Interviewer: The target is a cell division protein from Paenibacillus: MLGRNKKLRQIDTLIGQGTTIEGQIKCQSSLRIDGKFQGEIEATGNVVIGEHGIAESNIHAREVIIAGKVLGDVTTKGHLMIMSSGQLHGNYTGPSIIIHEGAVFNGESRIEKIEPLSMMQESESSTSHKNNKQAG

The starting design is a 92-residue minibinder: QRALMIATFDEDEWAYLRELMVRALERNGIDPSWIDEEDLTPEQRRQLRAMALAYFKVYAEPMLEGNLDPDDWDEEEFERRFDALADEYLAQ

In silico complex, binder last:
């Protein structure tokens, strides 16, 4: 199956630094938040919380990158990446979570496996639970 | 401190990442024959993790810079950044 590369032109949504928005965002593209948002976010594309962004929100997206602060639950169809400056305070559901050195994750994760290729590592700073099973 | 990573890849992404990782291992004088095995030694897991972290850091860079869905991805630039960072992480 090739040729799915017939791309849809995606129109990104940007919430700039110094902006505060409250409500619900449903977007059929990707979204970047560099300001403050409160509410719910549903995107079919990627959601990026910039270093200065603060989202007090549940987030549903394909991929999520957190370089700022998220207070709420995150659900992805692909990767969640918490960068060194990023913080997630809430629960994660999805197939992949990558927490870089210095990042903060305070919450629980429920990993929904799509394929068996997984790489596991010890938890950092968060003691909410040890979600990597080692019963073996 | 310590990073946590539980990463799941579809076949196409794994094939691409695998090619990058084999090249990085060979460049660093490490036999890559184990890359597809399920049971890895602690050192092999550390090396695999190091390269995967490099991959995800470079993967995120265009989106952090404002290109939120880079469908015209500069593969050569990505690979140069990956190679540099993976070499750094493998060398510790």
């Amino acid at each position: 199956m090739l040729g799915r590369n017939k791309k849809l032109r995606q129109i990104d949504t940007l919430i700039g630094q110094g902006t505060t928005i409250e409500g619900q965002i449903k977007c059929q593209s990707s979204l970047r938040i560099d300001g403050k948002f409160q509410g719910e976010i549903e995107a079919t594309g990627n959601v990026v919380i910039g270093e200065h962004g603060i989202a007090e929100s549940n987030i549903h997206a394909r991929e999520v990158i957190i370089a700022g602060k998220v207070l709420g639950d995150v659900t992805t169809k692909g990767h969640l990446m918490i960068m060194s400056s990023g913080q997630l305070h809430g629960n994660y559901t999805g197939p992949s979570i990558i927490i870089h050195e210095g990042a903060v994750f305070n919450g629980e994760s429920r990993i929904e496996k799509i394929e068996p290729l997984s790489m596991m590592q010890e938890s950092e700073s968060s003691t909410s639970h040890k979600n990597n099973k080692q019963a073996g | 401190q310590r990073a946590l990573m539980i990463a799941t890849f579809d076949e196409d992404e794994w094939a691409y990442l695998r090619e990058l990782m084999v090249r990085a291992l060979e460049r660093n004088g490490i036999d890559p024959s184990w890359i597809d095995e399920e049971d890895l030694t602690p050192e092999q897991r550390r090396q695999l993790r190091a390269m995967a972290l490099a991959y995800f850091k470079v993967y995120a860079e265009p989106m952090l810079e404002g290109n939120l869905d880079p469908d015209d991805w500069d593969e050569e630039e990505f690979e140069r950044r990956f190679d540099a960072l993976a070499d750094e992480y493998l060398a510790q």

Where do they meet?

Designer: The binder's strand, around Leu4 and Ile6, pairs with the target strand carrying Ile97 and Ile99. Its second helix lies across target Ile65, Met81, Met83 and Ile98, with target Glu63 and His79 alongside. These structures and all the binding effects are computed, not measured, and may be mistaken.

Interviewer: Take that design as the reference. The binder swap Leu4→Tyr leaves binding about equal: true or false?

Designer: False; predicted binding is far worse. Leu4 makes a backbone hydrogen bond with target Ile99 and rests against it, whereas the tyrosine design has no reliable placement. Tyrosine offers the same backbone, so its bulkier ring is the likely problem.

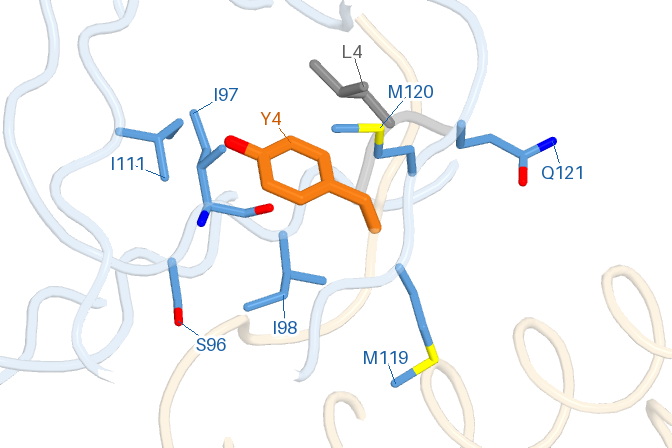
Leu4→Tyr near target Ile97, Ile98 and Gln121, with the old side chain gray, the new one orange and target residues blue. Each close-up shows one of several predicted models, with close polar atoms joined by dashes; the text counts only contacts that most of the models share.

Interviewer: How does Gln1→Ser affect affinity?

Designer: Predicted affinity increases, and this becomes the reference. Glutamine grazes target Glu101; serine also brushes target Gly102, Glu124 and Ser126, while binder Thr8 loses contact with target Ile114. Such light contacts don't clearly explain the gain.

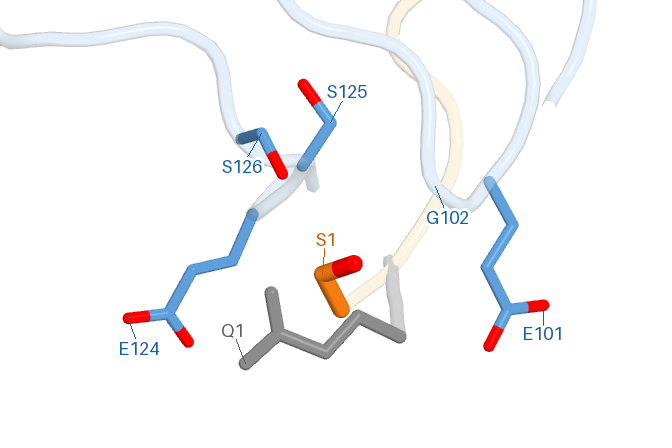
Gln1→Ser with target Glu101, Gly102, Glu124 and Ser126.

Interviewer: Which way does Arg49→Phe shift affinity?

Designer: Sharply downward, by prediction. In the reference, this second-helix arginine only skims target Gln121, yet with phenylalanine no dependable complex emerges. That faint contact hardly accounts for the loss.

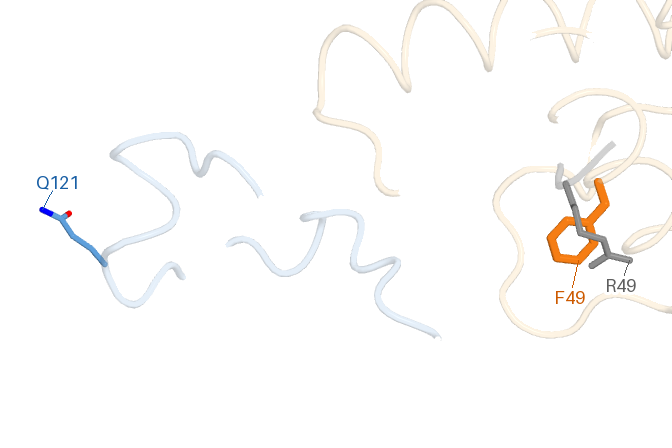
Arg49→Phe with target Gln121.

Interviewer: Do Ala7→Met and Leu17→Glu together strengthen the hold?

Designer: No, modelled binding gets far weaker. Loop residue Ala7 lightly touches target Ser96, Leu117 and Met119, while Leu17, in the first helix, has no lasting target contact. The changed binder cannot be placed with confidence. Crowding at the loop or a disturbed helix could be responsible, but I can't separate the swaps.

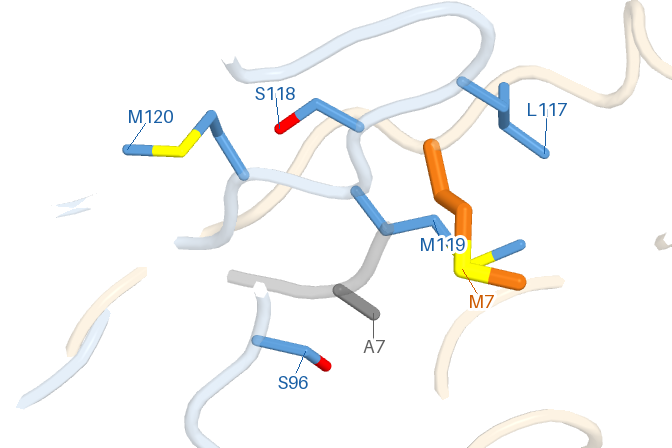
Ala7→Met with target Ser96, Leu117 and Met119.

Interviewer: The Lys57→His design and the reference bind about equally. True or false?

Designer: False; it is predicted to bind worse. Lysine, on the second helix, just reaches target His100, and histidine grazes both that residue and target Met83. These marginal contacts leave the cause unclear.

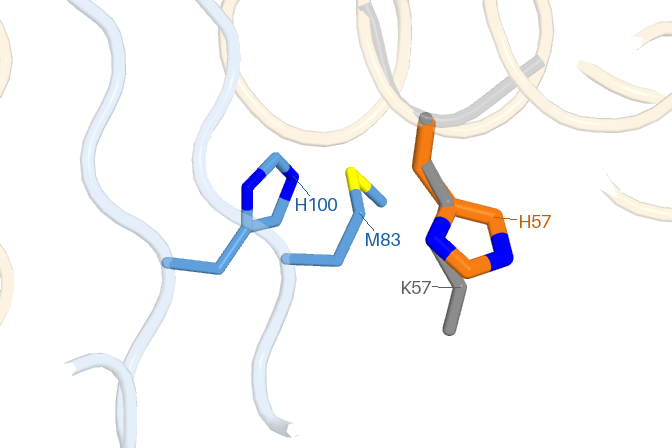
Lys57→His with target Met83 and His100.

Interviewer: Evaluate the effect of Phe56→Asn.

Designer: Computed affinity falls greatly. The ring extends from the second helix against target His79, Met81 and Ile98; with asparagine, the binder finds no convincing position. A small polar amide probably cannot cover that largely hydrophobic patch.

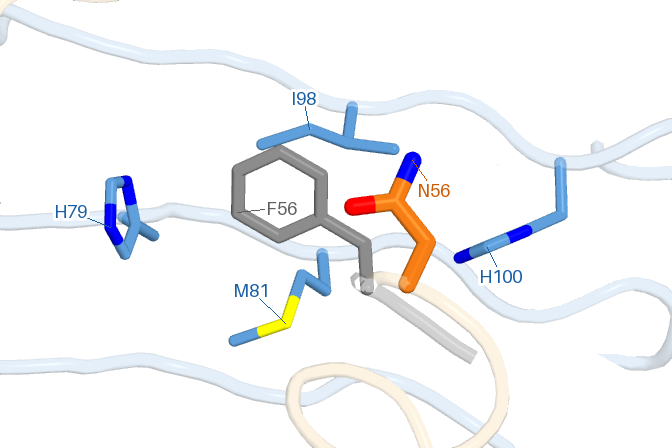
Phe56→Asn with target His79, Met81 and Ile98.

Interviewer: Predict the direction for Arg49→Glu.

Designer: Downward; affinity is expected to drop steeply. Arginine's light touch on target Gln121 again gives way to an uncertain complex. Since both an aromatic and an acidic replacement fare badly, arginine may matter through its charge or by supporting the binder's fold.

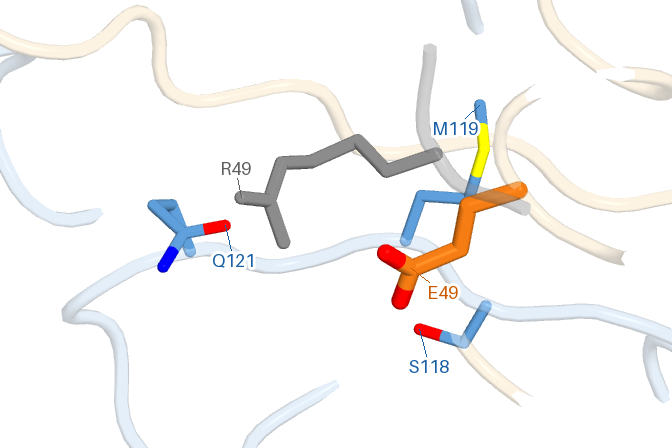
Arg49→Glu with target Ser118, Met119 and Gln121.

Interviewer: Does Met5→Arg tighten the binder's grip?

Designer: No, predicted binding is much weaker. Met5 sits in the binder's strand against target Ile98, and the arginine design has no trustworthy docking position. Putting a charge against that nonpolar side chain is probably costly.

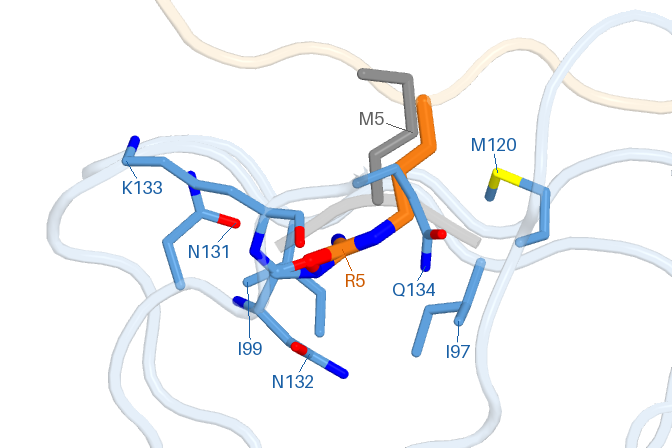
Met5→Arg with target Ile97, Ile99 and Met120.

Interviewer: True or false: Tyr59→Trp leaves binding about where it is.

Designer: False; computed binding is far worse. Tyr59, on the second helix, hydrogen-bonds to target Glu63 and lies against it and target Met81. Tryptophan keeps that packing and adds target Ile65, but loses the hydrogen bond. The binder shifts: its Phe9 gains target His79, but its Ala3 leaves target His100, its Ala60 leaves target Met83, and its Leu68 loses a backbone hydrogen bond to target Asn46. The larger ring seems to gain packing at the expense of a polar partner and the wider fit.

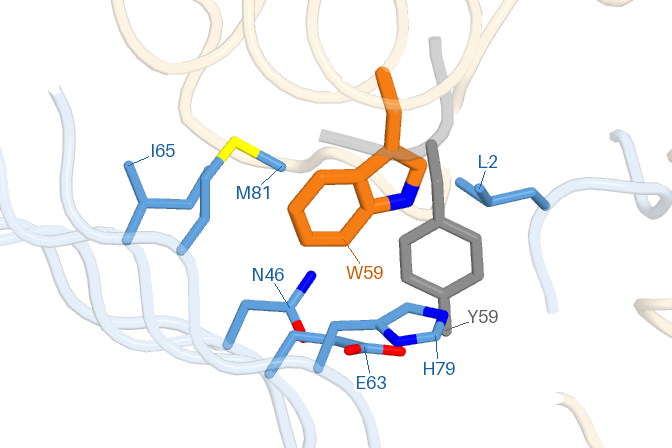
Tyr59→Trp with target Glu63, Ile65 and Met81.

Interviewer: What does Glu13→Asp do to affinity?

Designer: It decreases greatly in the prediction. Glu13 reaches from the first helix to hydrogen-bond with target His79, while aspartate yields no reliable complex. The charge is the same, so the side chain may simply be one carbon too short.

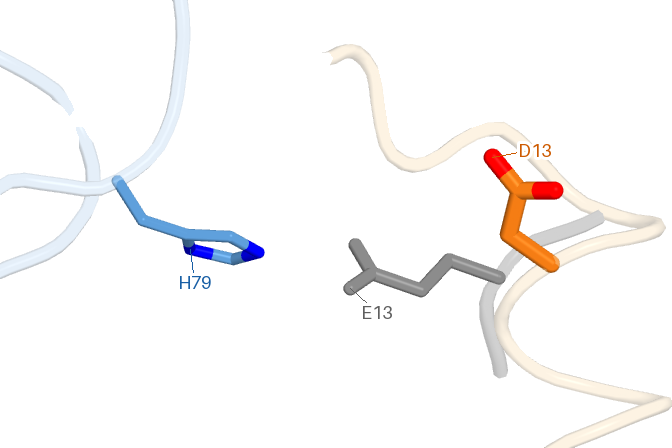
Glu13→Asp with target His79.

Interviewer: Up or down for Ala7→Asn?

Designer: Down, with a large predicted loss. Alanine's glancing contacts with target Ser96, Leu117 and Met119 give way to an unsettled placement. Both designs that enlarge this residue fare badly, suggesting limited room, although the methionine design also carries another swap.

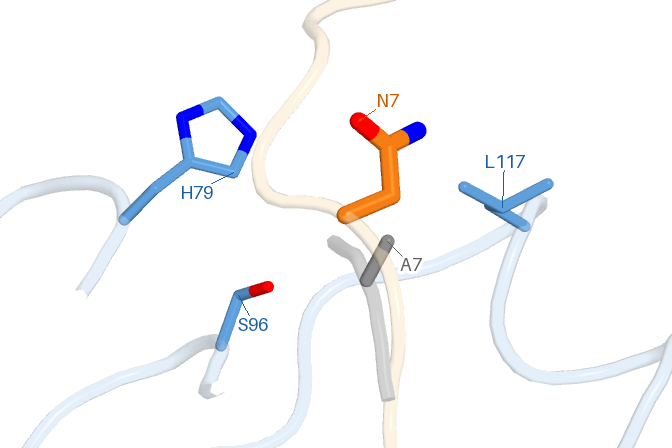
Ala7→Asn with target His79, Ser96 and Leu117.

Interviewer: Does Glu76→Asp strengthen binding?

Designer: No, it is predicted to weaken greatly. Neither side chain at this third-helix position keeps contact with the target. Still, the binder moves, losing Ala3's contact with target His100 and Leu68's backbone hydrogen bond to target Asn46. The effect looks indirect, and local contacts don't explain it.

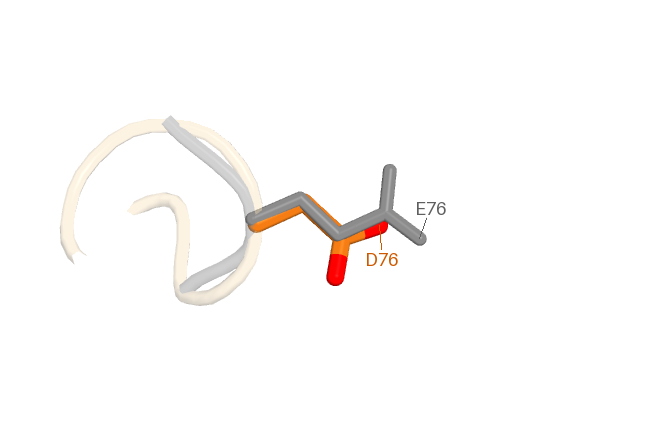
Glu76→Asp, with no target residue close enough to draw.

Interviewer: The Leu64→Glu design binds about as well as the reference. True or false?

Designer: False; modelled binding is far worse. Leu64, on the second helix, nestles against target Ile65 and Met83, and its backbone hydrogen-bonds to target Arg32. With glutamate, the binder shifts and only the Met83 contact remains at this position. A carboxylate probably suits that greasy surface poorly.

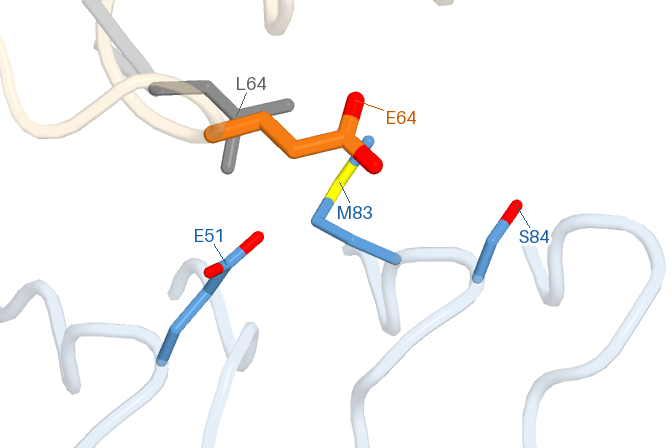
Leu64→Glu with target Glu51, Met83 and Ser84.

Interviewer: Evaluate Thr8→Ser together with Tyr59→Lys.

Designer: Predicted affinity increases, and both swaps join Ser1 in the reference. In the loop, serine keeps threonine's packing on target Pro95 and the hydrogen bond to its backbone, and adds contact with target Ile114. Lysine trades tyrosine's hydrogen bond and packing for a salt bridge with target Glu63.

As the binder shifts, its Phe9 meets target His79 and its Leu68 meets target Asp12, though its Glu13 comes near the like-charged target Glu63. Tyrosine and lysine both give Glu63 a polar partner, which tryptophan fails to do here. That may matter, but neither swap can take the credit alone.

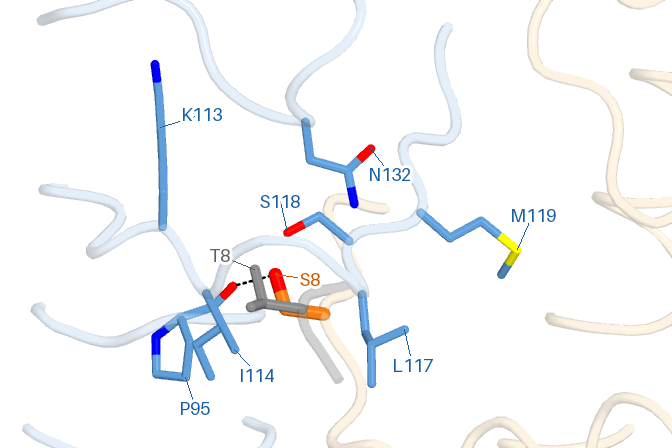
Thr8→Ser with target Pro95, Lys113 and Ile114.

Interviewer: In which direction does Ala52→Lys move affinity?

Designer: Upward, by prediction, so this becomes the reference. Alanine, on the second helix, only brushes target Met119, and lysine has no consistent target contact. An effect on the helix or overall charge is possible, but the contacts offer no explanation.

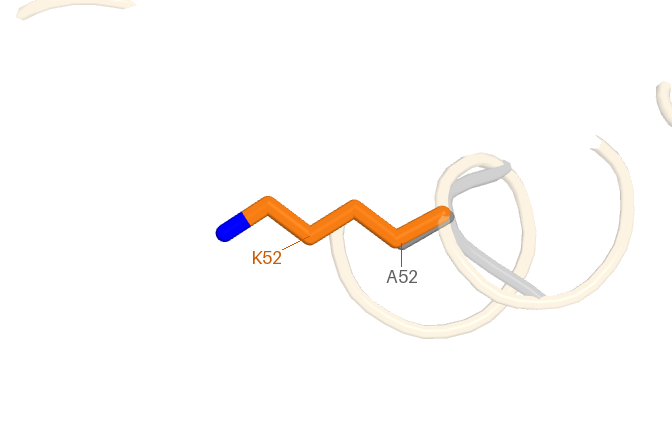
Ala52→Lys, with no target residue within drawing range.

Interviewer: Does Arg2→Ala strengthen the hold?

Designer: No, computed binding stays roughly level, and the reference keeps arginine. This loop position loses its faint contact with target Glu101, while the binder shifts and its Lys57 settles against target His100. The arginine appears to contribute little.

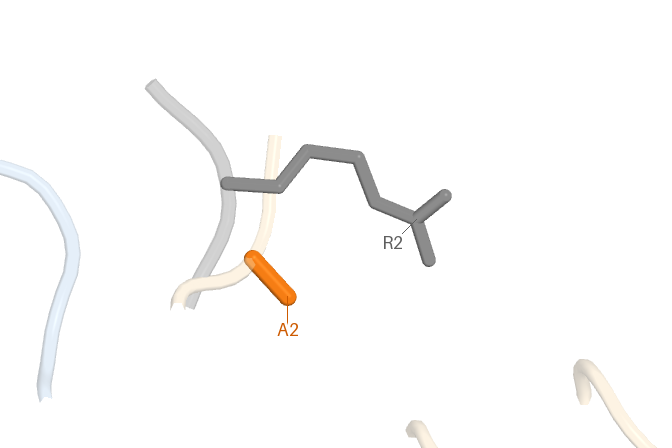
Arg2→Ala, with no target residue near enough to show.

Interviewer: The Asp12→Glu design and the reference bind about equally. True or false?

Designer: True, as predicted, so the reference stands. Neither acid at this first-helix position holds a target contact, which may be why the extra length makes little difference.

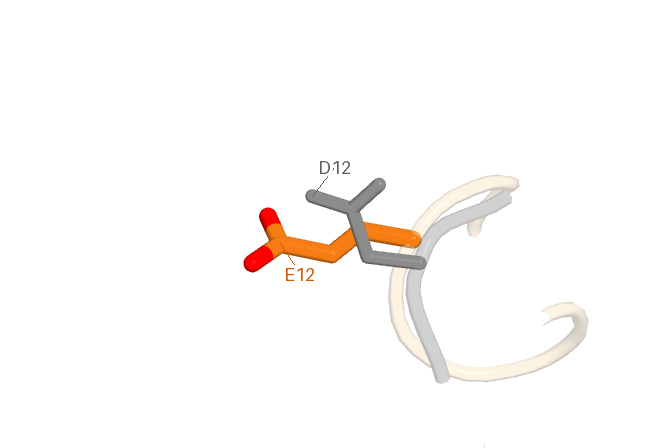
Asp12→Glu, with no target residue close enough to appear.

Interviewer: Which design comes out best overall?

Designer: The one carrying Gln1→Ser, Thr8→Ser, Ala52→Lys and Tyr59→Lys. It is predicted to bind far better than the start, with a confidently modelled interface.

Its sequence is: SRALMIASFDEDEWAYLRELMVRALERNGIDPSWIDEEDLTPEQRRQLRAMKLAYFKVKAEPMLEGNLDPDDWDEEEFERRFDALADEYLAQ

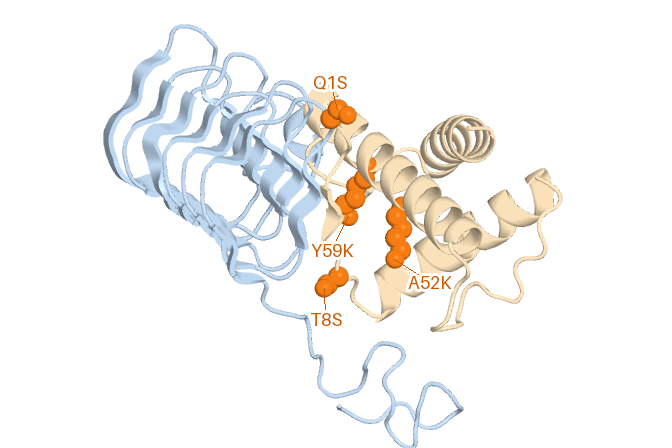
The whole final complex, with the target pale blue, the binder pale orange and side chains that differ from the start as orange spheres.

Interviewer: What does this target want from a binder?

Designer: The predictions favor a paired strand beside a hydrophobic helix face. Binder Leu4 and Ile6 pair with target Ile99 and Ile97. Binder Phe56 covers target His79, Met81 and Ile98, binder Leu64 covers target Ile65 and Met83, and binder Met63 and Leu68 extend the nonpolar contact.

Around that core, they favor a glutamate at binder position 13, long enough to reach target His79, and a polar partner for target Glu63 at position 59, where lysine does best in company with Ser8. Binder Ser1 and Lys52 are favored too, for unclear reasons.

They disfavor a bulky ring at binder position 4, polar or charged replacements at 5, 56 and 64, enlarging Ala7, and tryptophan at 59. They also favor keeping binder Arg49, Lys57 and Glu76, so a residue with little target contact is not necessarily free to change.